# Nanobody substitutions against an Aurantimonadaceae aldolase

The surface covered by the binder is mostly helical, with nonpolar side chains set among charged ones and short loops at its edges. It belongs to an aldolase from Aurantimonadaceae, and the sequence shown may be a single domain. The binder is a 122-residue nanobody (VHH).

Target sequence: MSLRDRGDDFEARFAHDADLRFRVESRATKLLGLWAAGRLGRSGDPAETYAADLVRHDLGAAGSDDVVDKVTADLAGQASREEVVRQLGAARLEAERQIRAQ

Starting binder: QVQLVESGGGSVQPGESLRLSCQASGRMSNFYSLAWYRQAPGKQRELVARIVGNIGPDYGDSAWGRFTISRDNTRNTVYLQMTSLNVEDTAVYYCNGRRFTSLPFLDTVDYWGRGTQVTVSS

In silico complex, binder last:
């Protein structure tokens, strides 16, 4: 069995649908922000505010650094850049799951 | 409130070029997706071209290789440059913008222009 036979329809739709990818990335950024806020000891409205600001920063990012760099800087040694990258990967998987369940 | 207004439509002969413009009354940068659609008489509305975020454009099958979408946020305008037009390109062309209405829930809303007529005939 070729690798192409496993999930060709799904991979083609995801690769082909830029709006779906953008919505997944935006939700992943929010989820990453909530994780980072938790590491900073924030919950409730302060955590939601941090996550919303992170999404807003990412949406307005002409000339800006990527979201990993911002989160790593905000965490200031509480997580390595490598850990932030891993958390973004996990956030992407969860964002895909949440958007498919819509 | 944001409105999208198309212009640049008109009548041309096959093989000619035409540039459509769509101007927003608010900030064009608030849209994460900007697109051109078209609808010929008796047909369903179809995607012509789309920009999503800062990623390169997507084109519908009928537009591929002939049409180019671009945006100019300083002029609050998105363009559709059409070349090598043929009679099958005759349609009303619509501008579409999509934005987030709620960052906590990431809900979206579409805005549509009223359309501009493009007619290709010999």
């Amino acid at each position: 069995m070729s690798l192409r036979d496993r999930g060709d329809d799904f991979e083609a739709r995801f690769a082909h649908d830029a709006d779906l990818r953008f919505r997944v990335e935006s939700r992943a950024t929010k989820l990453l922000g909530l994780w980072a806020a938790g590491r900073l000891g924030r919950s409730g409205d302060p955590a939601e505010t941090y996550a919303a600001d992170l999404v807003r920063h990412d949406l307005g990012a002409a000339g800006s650094d990527d979201v990993v760099d911002k989160v790593t800087a905000d965490l200031a040694g509480q997580a390595s850049r490598e850990e932030v990258v891993r958390q973004l990967g996990a956030a992407r998987l969860e964002a895909e799951r949440q958007i498919r369940a819509q | 409130q944001v409105q999208l207004v198309e212009s640049g439509g008109g009548s041309v002969q096959p093989g000619e070029s035409l540039r459509l413009s769509c101007q927003a009354s608010g900030r064009m940068s608030n849209f994460y997706s900007l697109a051109w659609y078209r609808q010929a008489p008796g047909k369903q509305r179809e995607l012509v071209a789309r920009i999503v975020g800062n990623i390169g454009p997507d084109y519908g099958d009928s537009a591929w290789g002939r049409f180019t979408i671009s945006r100019d946020n300083t002029r609050n305008t998105v363009y559709l440059q059409m070349t090598s037009l043929n009679v099958e390109d005759t349609a009303v062309y619509y501008c579409n913008g999509r934005r987030f209405t709620s960052l906590p829930f990431l809900d979206t809303v579409d805005y549509w222009g009223r359309g501009t007529q493009v007619t290709v005939s010999s």

All structures and outcomes here are computed, and none comes from an assay. Each mutant is built on and compared with the reference, the best design so far. Numbering runs sequentially along each chain and follows no antibody scheme. Substitutions are always in the binder.

## 1. F100L and L106G

In CDR3, Phe100 rests on the target's Phe22, Ser26 and Leu59, and Leu106 on its Ser26 and Arg27. Predicted binding for this mutant shows a loss relative to the reference. It has no reliable pose to inspect. Both side chains shrink, so lost packing is a plausible cause.

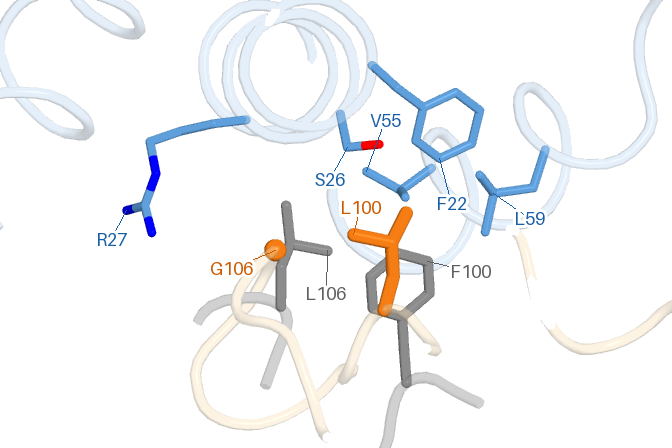
F100L and L106G near the target's Phe22, Ser26, Arg27 and Leu59, with old side chains gray, new ones orange and target residues blue. Throughout, dashed lines are the polar contacts of just the one model drawn; some don't hold up in repeat predictions, and the text doesn't count them.

## 2. G53V, F100G and L106Y

Gly53 in CDR2 only grazes the target's Phe22, while Phe100 and Leu106 lie against the same helix. Together, the substitutions probably make little difference to modelled binding, and the reference stays.

The pose shifts. Val53 packs on the target's Phe22 and Tyr106 on its Arg27, while Gly100 holds no lasting contact. The binder's Ile55 gains the target's Arg21 and Phe22, and Pro104 gains its Ser26. The binder's Val52, Leu103 and Pro104 lose contacts with the target's Asp19, Arg56 and Lys30, respectively. New packing may offset these losses.

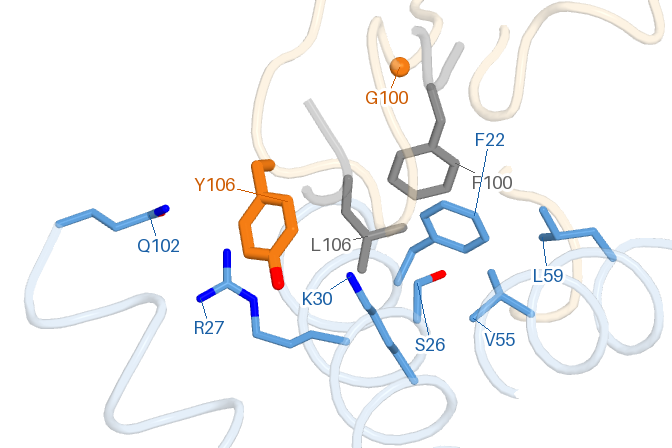
L106Y and F100G near the target's Phe22, Ser26, Arg27 and Leu59.

## 3. G53F, F100Y and L103M

Gly53 and Phe100 both meet the target's Phe22, and Leu103 in CDR3 leans on its Arg56. With these substitutions installed, the nanobody is predicted to be an inferior binder. Its placement is uncertain. A large ring replacing glycine could crowd CDR2, but the three effects cannot be separated.

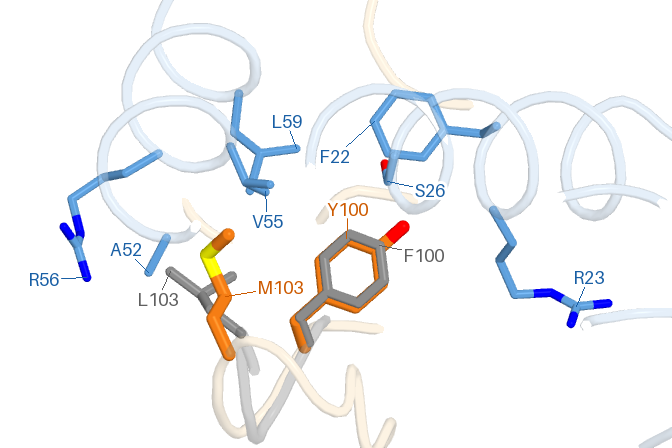
L103M and F100Y, laid onto the reference pose, near the target's Phe22, Ser26, Arg56 and Leu59.

## 4. F100W and L106R

Phe100 and Leu106 share the target's Ser26, with Leu106 also lying along its Arg27. In the calculation, the pair appears to compromise binding, and no dependable pose emerges. Tryptophan may be too bulky, or the new arginine may be repelled by the target's Arg27 and Lys30.

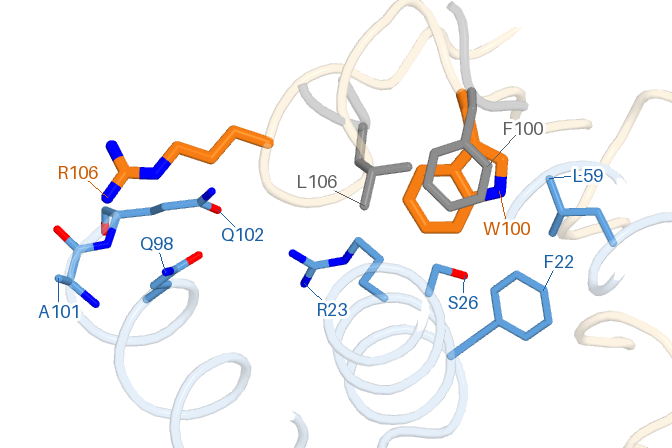
F100W and L106R, laid onto the reference pose, with the target's Phe22, Arg23, Ser26 and Leu59.

## 5. P104I

Pro104 in CDR3 makes a backbone hydrogen bond to the target's Lys30. Relative to the reference, P104I greatly strengthens the predicted association, and this mutant becomes the reference.

Ile104 keeps the same bond, so the contacts do not explain the gain. Removing the proline ring may let the loop settle more favorably.

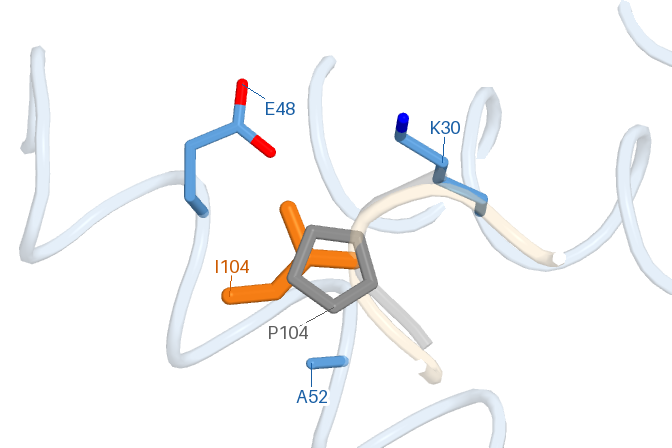
P104I with the target's Lys30, Glu48 and Ala52.

## 6. Y32L and G53T

Tyr32 in CDR1 hydrogen-bonds to the target's Asp19 and packs on both Asp19 and Phe22, the ring that Gly53 brushes. The result for computed binding is a large loss, with no well-defined pose. Leucine has neither the hydroxyl nor the aromatic face of tyrosine, a likely cost, although G53T may contribute.

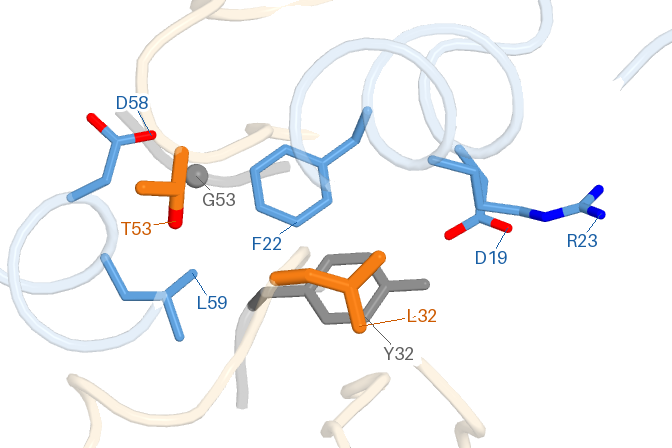
Y32L and G53T near the target's Asp19, Phe22 and Arg23.

## 7. N54V and R98Y

Asn54 in CDR2 skims the target's loop at Ala61 and Ala62. Arg98 in CDR3 packs on and forms a salt bridge with the target's Asp19, while sitting near its like-charged Arg23. The pair probably impairs modelled binding severely. No trustworthy pose is found. Losing the salt bridge may outweigh any relief of repulsion, and valine could also distort CDR2.

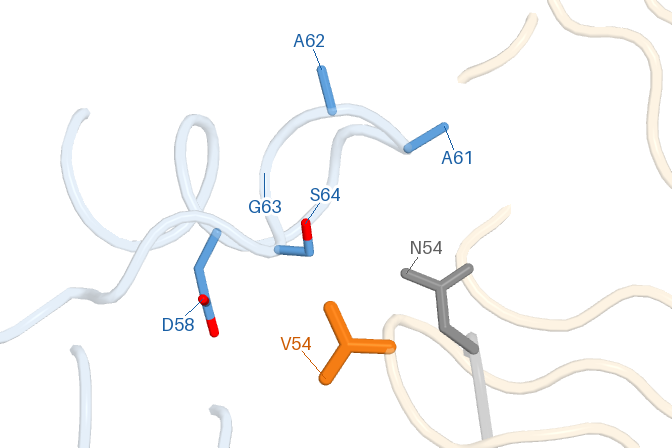
N54V by the target's Ala61, Ala62 and Gly63.

## 8. Y32D and V52P

Tyr32 and the CDR2 residue Val52 both contact the target's Asp19 and Phe22, and Val52 also reaches its Ala18. With both replaced, the nanobody is expected to be a far inferior binder. Its position is unresolved. Aspartate would put a negative charge beside the target's Asp19, and proline could strain the CDR2 backbone.

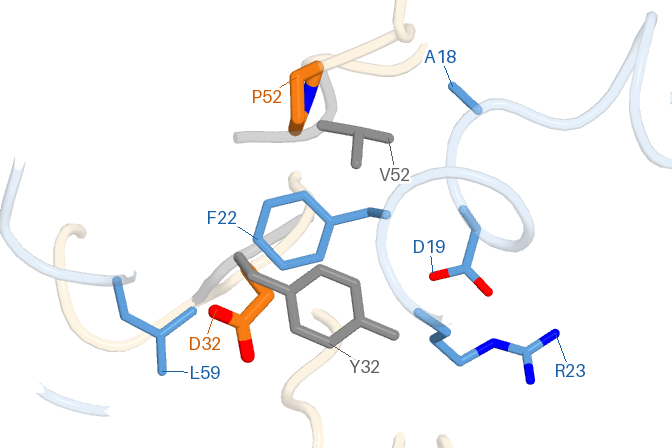
V52P and Y32D, laid onto the reference pose, near the target's Ala18, Asp19 and Phe22.

## 9. L106F

In the current reference, Leu106 packs on the target's Arg27 and Lys30. L106F appears to compromise predicted binding badly, and leaves no credible pose. Here the effect belongs to one substitution. A rigid ring may fit these long side chains less well than leucine in this arrangement. Tyrosine was accommodated in mutant 2, but with other substitutions and a shifted pose.

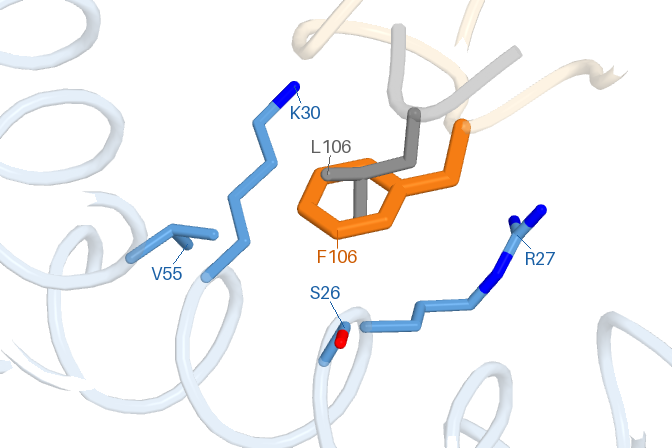
L106F with the target's Ser26, Arg27 and Lys30.

## 10. R99M and F100Y

Arg99 in CDR3 has no persistent target contact, while Phe100 packs on the target's Phe22, Ser26 and Leu59. The pair strengthens the predicted association, and both substitutions join P104I in the reference.

Met99 also stays clear of the target. Tyr100 gives up Phe22, keeps Ser26 and Leu59, and adds a hydrogen bond to Ser26. That bond may help, as may removing a positive charge near an arginine-rich surface. Neither substitution is isolated, and F100Y also appeared in mutant 3, so context matters.

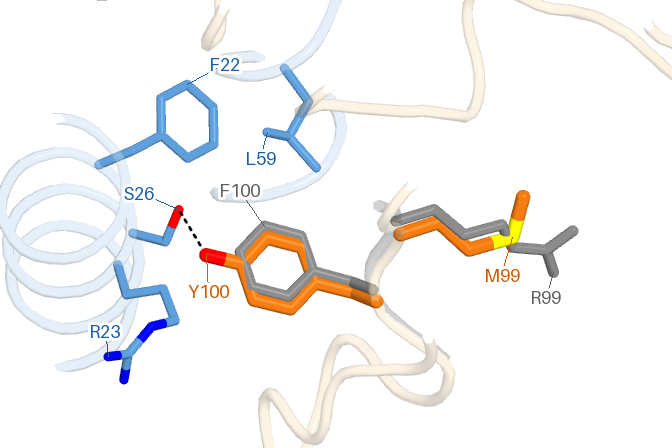
F100Y and R99M near the target's Phe22, Arg23, Ser26 and Leu59.

## 11. V52L, D58E and L106G

The binder's Val52 sits on the target's Ala18, Asp19 and Phe22, and its Asp58 in CDR2 grazes Ala18. Leu106 now spans the target's Ser26, Arg27 and Lys30. Computed binding falls far below the reference, and the pose is indeterminate. Glycine removes the packing at 106, and the longer leucine might crowd position 52.

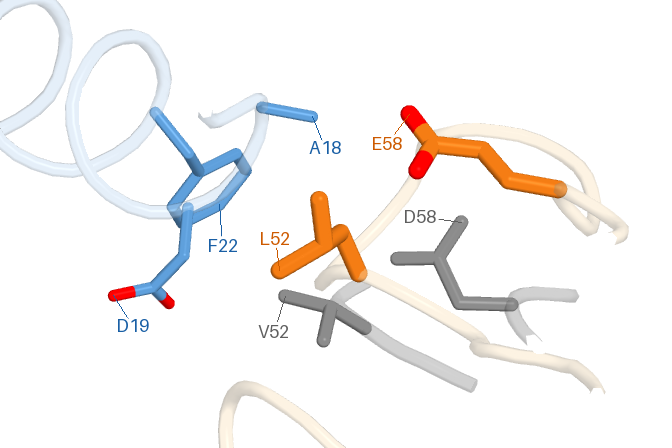
V52L and D58E near the target's Ala18, Asp19 and Phe22.

## 12. I55M

Ile55 in CDR2 makes only glancing contact with the target's Arg21. I55M probably leaves modelled binding about the same and is not kept. Met55 packs on the target's Ala18, Arg21 and Phe22, so added contact need not bring a gain. The cost of ordering a flexible side chain may cancel it.

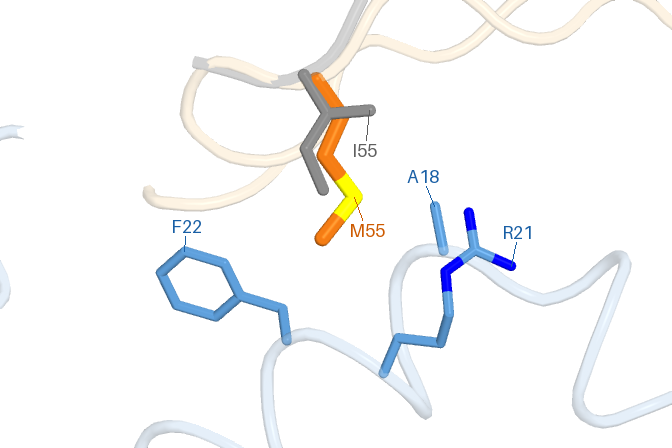
I55M with the target's Ala18, Arg21 and Phe22.

## 13. I55G and I104V

Ile55 lies lightly on the target's Arg21, and the backbone of Ile104 bonds to its Lys30. With both trimmed, the nanobody is predicted to be a roughly equivalent binder, and the reference stays. Gly55 has no stable contact, while Val104 keeps the hydrogen bond. Position 55 seems to contribute little, and the extra carbon of isoleucine at 104 seems dispensable.

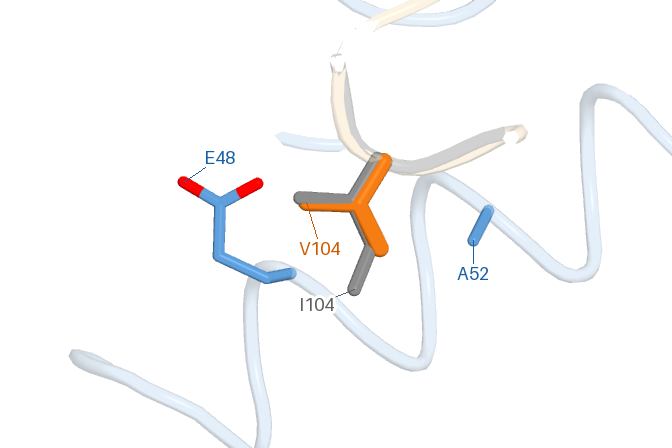
I104V near the target's Glu48 and Ala52.

## 14. Y32L, G53T and D58G

Tyr32 still engages the target's Asp19 and Phe22, while the binder's Gly53 and Asp58 skim Phe22 and Ala18, respectively. The combination appears to cut predicted binding sharply, with no settled pose. This echoes mutant 6 and again suggests a role for the tyrosine, though Y32L is never tested apart from G53T.

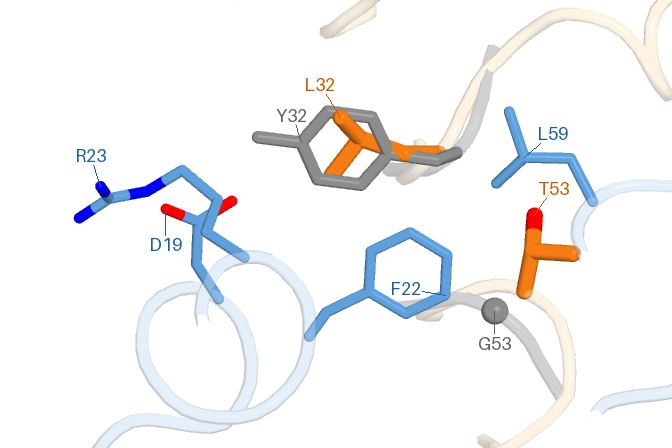
Y32L and G53T, laid onto the reference pose, near the target's Asp19, Phe22 and Arg23.

## 15. V52I, G53P and Y100V

The binder's Val52 and Gly53 meet the target around Phe22, and Tyr100 bonds to the target's Ser26 and packs on its Leu59. These substitutions greatly weaken the computed association. The model cannot place the mutant with confidence. Valine cannot make the tyrosine's hydrogen bond, and proline may force CDR2 out of shape.

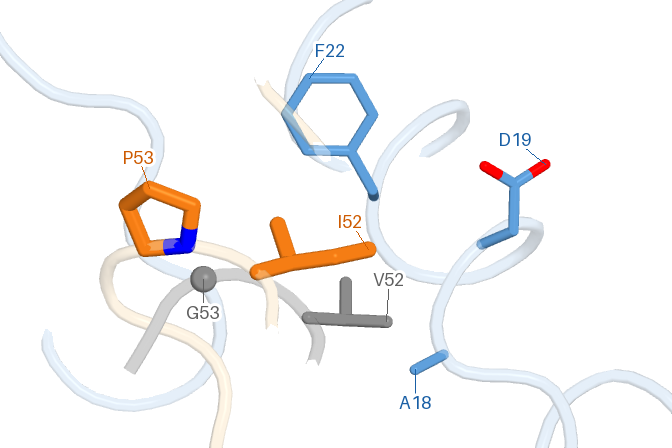
V52I and G53P near the target's Ala18, Asp19 and Phe22.

## 16. S33L, D58E and T101E

Ser33 in CDR1 grazes the target's Asp19, the binder's Asp58 grazes Ala18, and Thr101 in CDR3 has no regular contact. Predicted binding shows a gain over the reference, and all three substitutions are kept.

Leu33 packs on the target's Asp19, a contact that the binder's Val52 loses. Glu58 brushes the target's His16 and Ala18, and Glu101 makes no lasting contact. Leucine may fill the space by Asp19 better, and the added negative charge may suit the basic surface. No single substitution can be credited, and D58E was also in mutant 11.

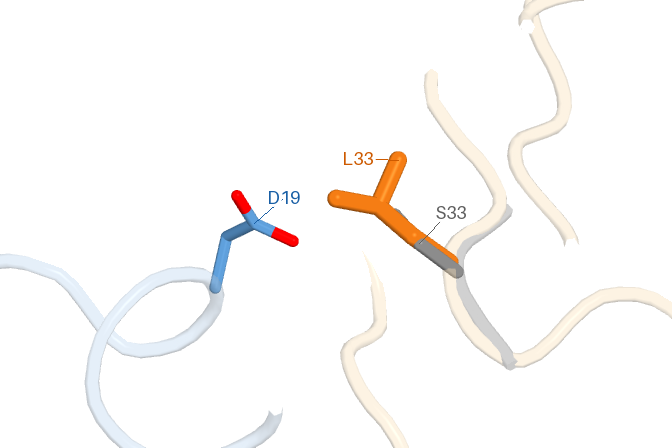
S33L with the target's Asp19.

## What the target asks of a binder

The best design is mutant 16, carrying S33L, D58E, R99M, F100Y, T101E and P104I. It is predicted to bind far better than the start, with a confidently modelled interface.

Final binder: QVQLVESGGGSVQPGESLRLSCQASGRMSNFYLLAWYRQAPGKQRELVARIVGNIGPEYGDSAWGRFTISRDNTRNTVYLQMTSLNVEDTAVYYCNGRMYESLIFLDTVDYWGRGTQVTVSS

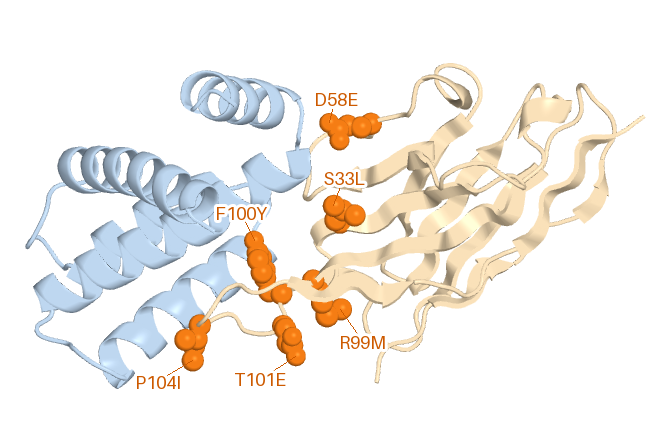
The final complex, with the target pale blue, the binder pale orange and side chains that differ from the start as orange spheres.

The predictions favor a binder that surrounds the target's Asp19, with a hydrogen bond from Tyr32, a salt bridge from Arg98 and packing from Leu33. Nearby, the binder's Arg50 pairs with the target's Asp17, and its compact Val52 covers Ala18 and Phe22. Every mutant replacing Tyr32, Val52 or Arg98 is predicted to bind far worse, although each carries other substitutions too.

In CDR3, the favored design has tyrosine at 100 for the target's Ser26 and Leu59, and leucine at 103 for its Ala52 and Arg56. Position 104 does well with isoleucine or valine, its backbone bonded to the target's Lys30. Leucine at 106 suits the target's Ser26, Arg27 and Lys30, while position 55 tolerates very different sizes.

The clearest things to avoid are proline at 104 and phenylalanine at 106, each judged from a single substitution. With less certainty, the predictions also disfavor proline at 52 or 53, glycine or arginine at 106, and an acidic residue at 32 facing the target's Asp19.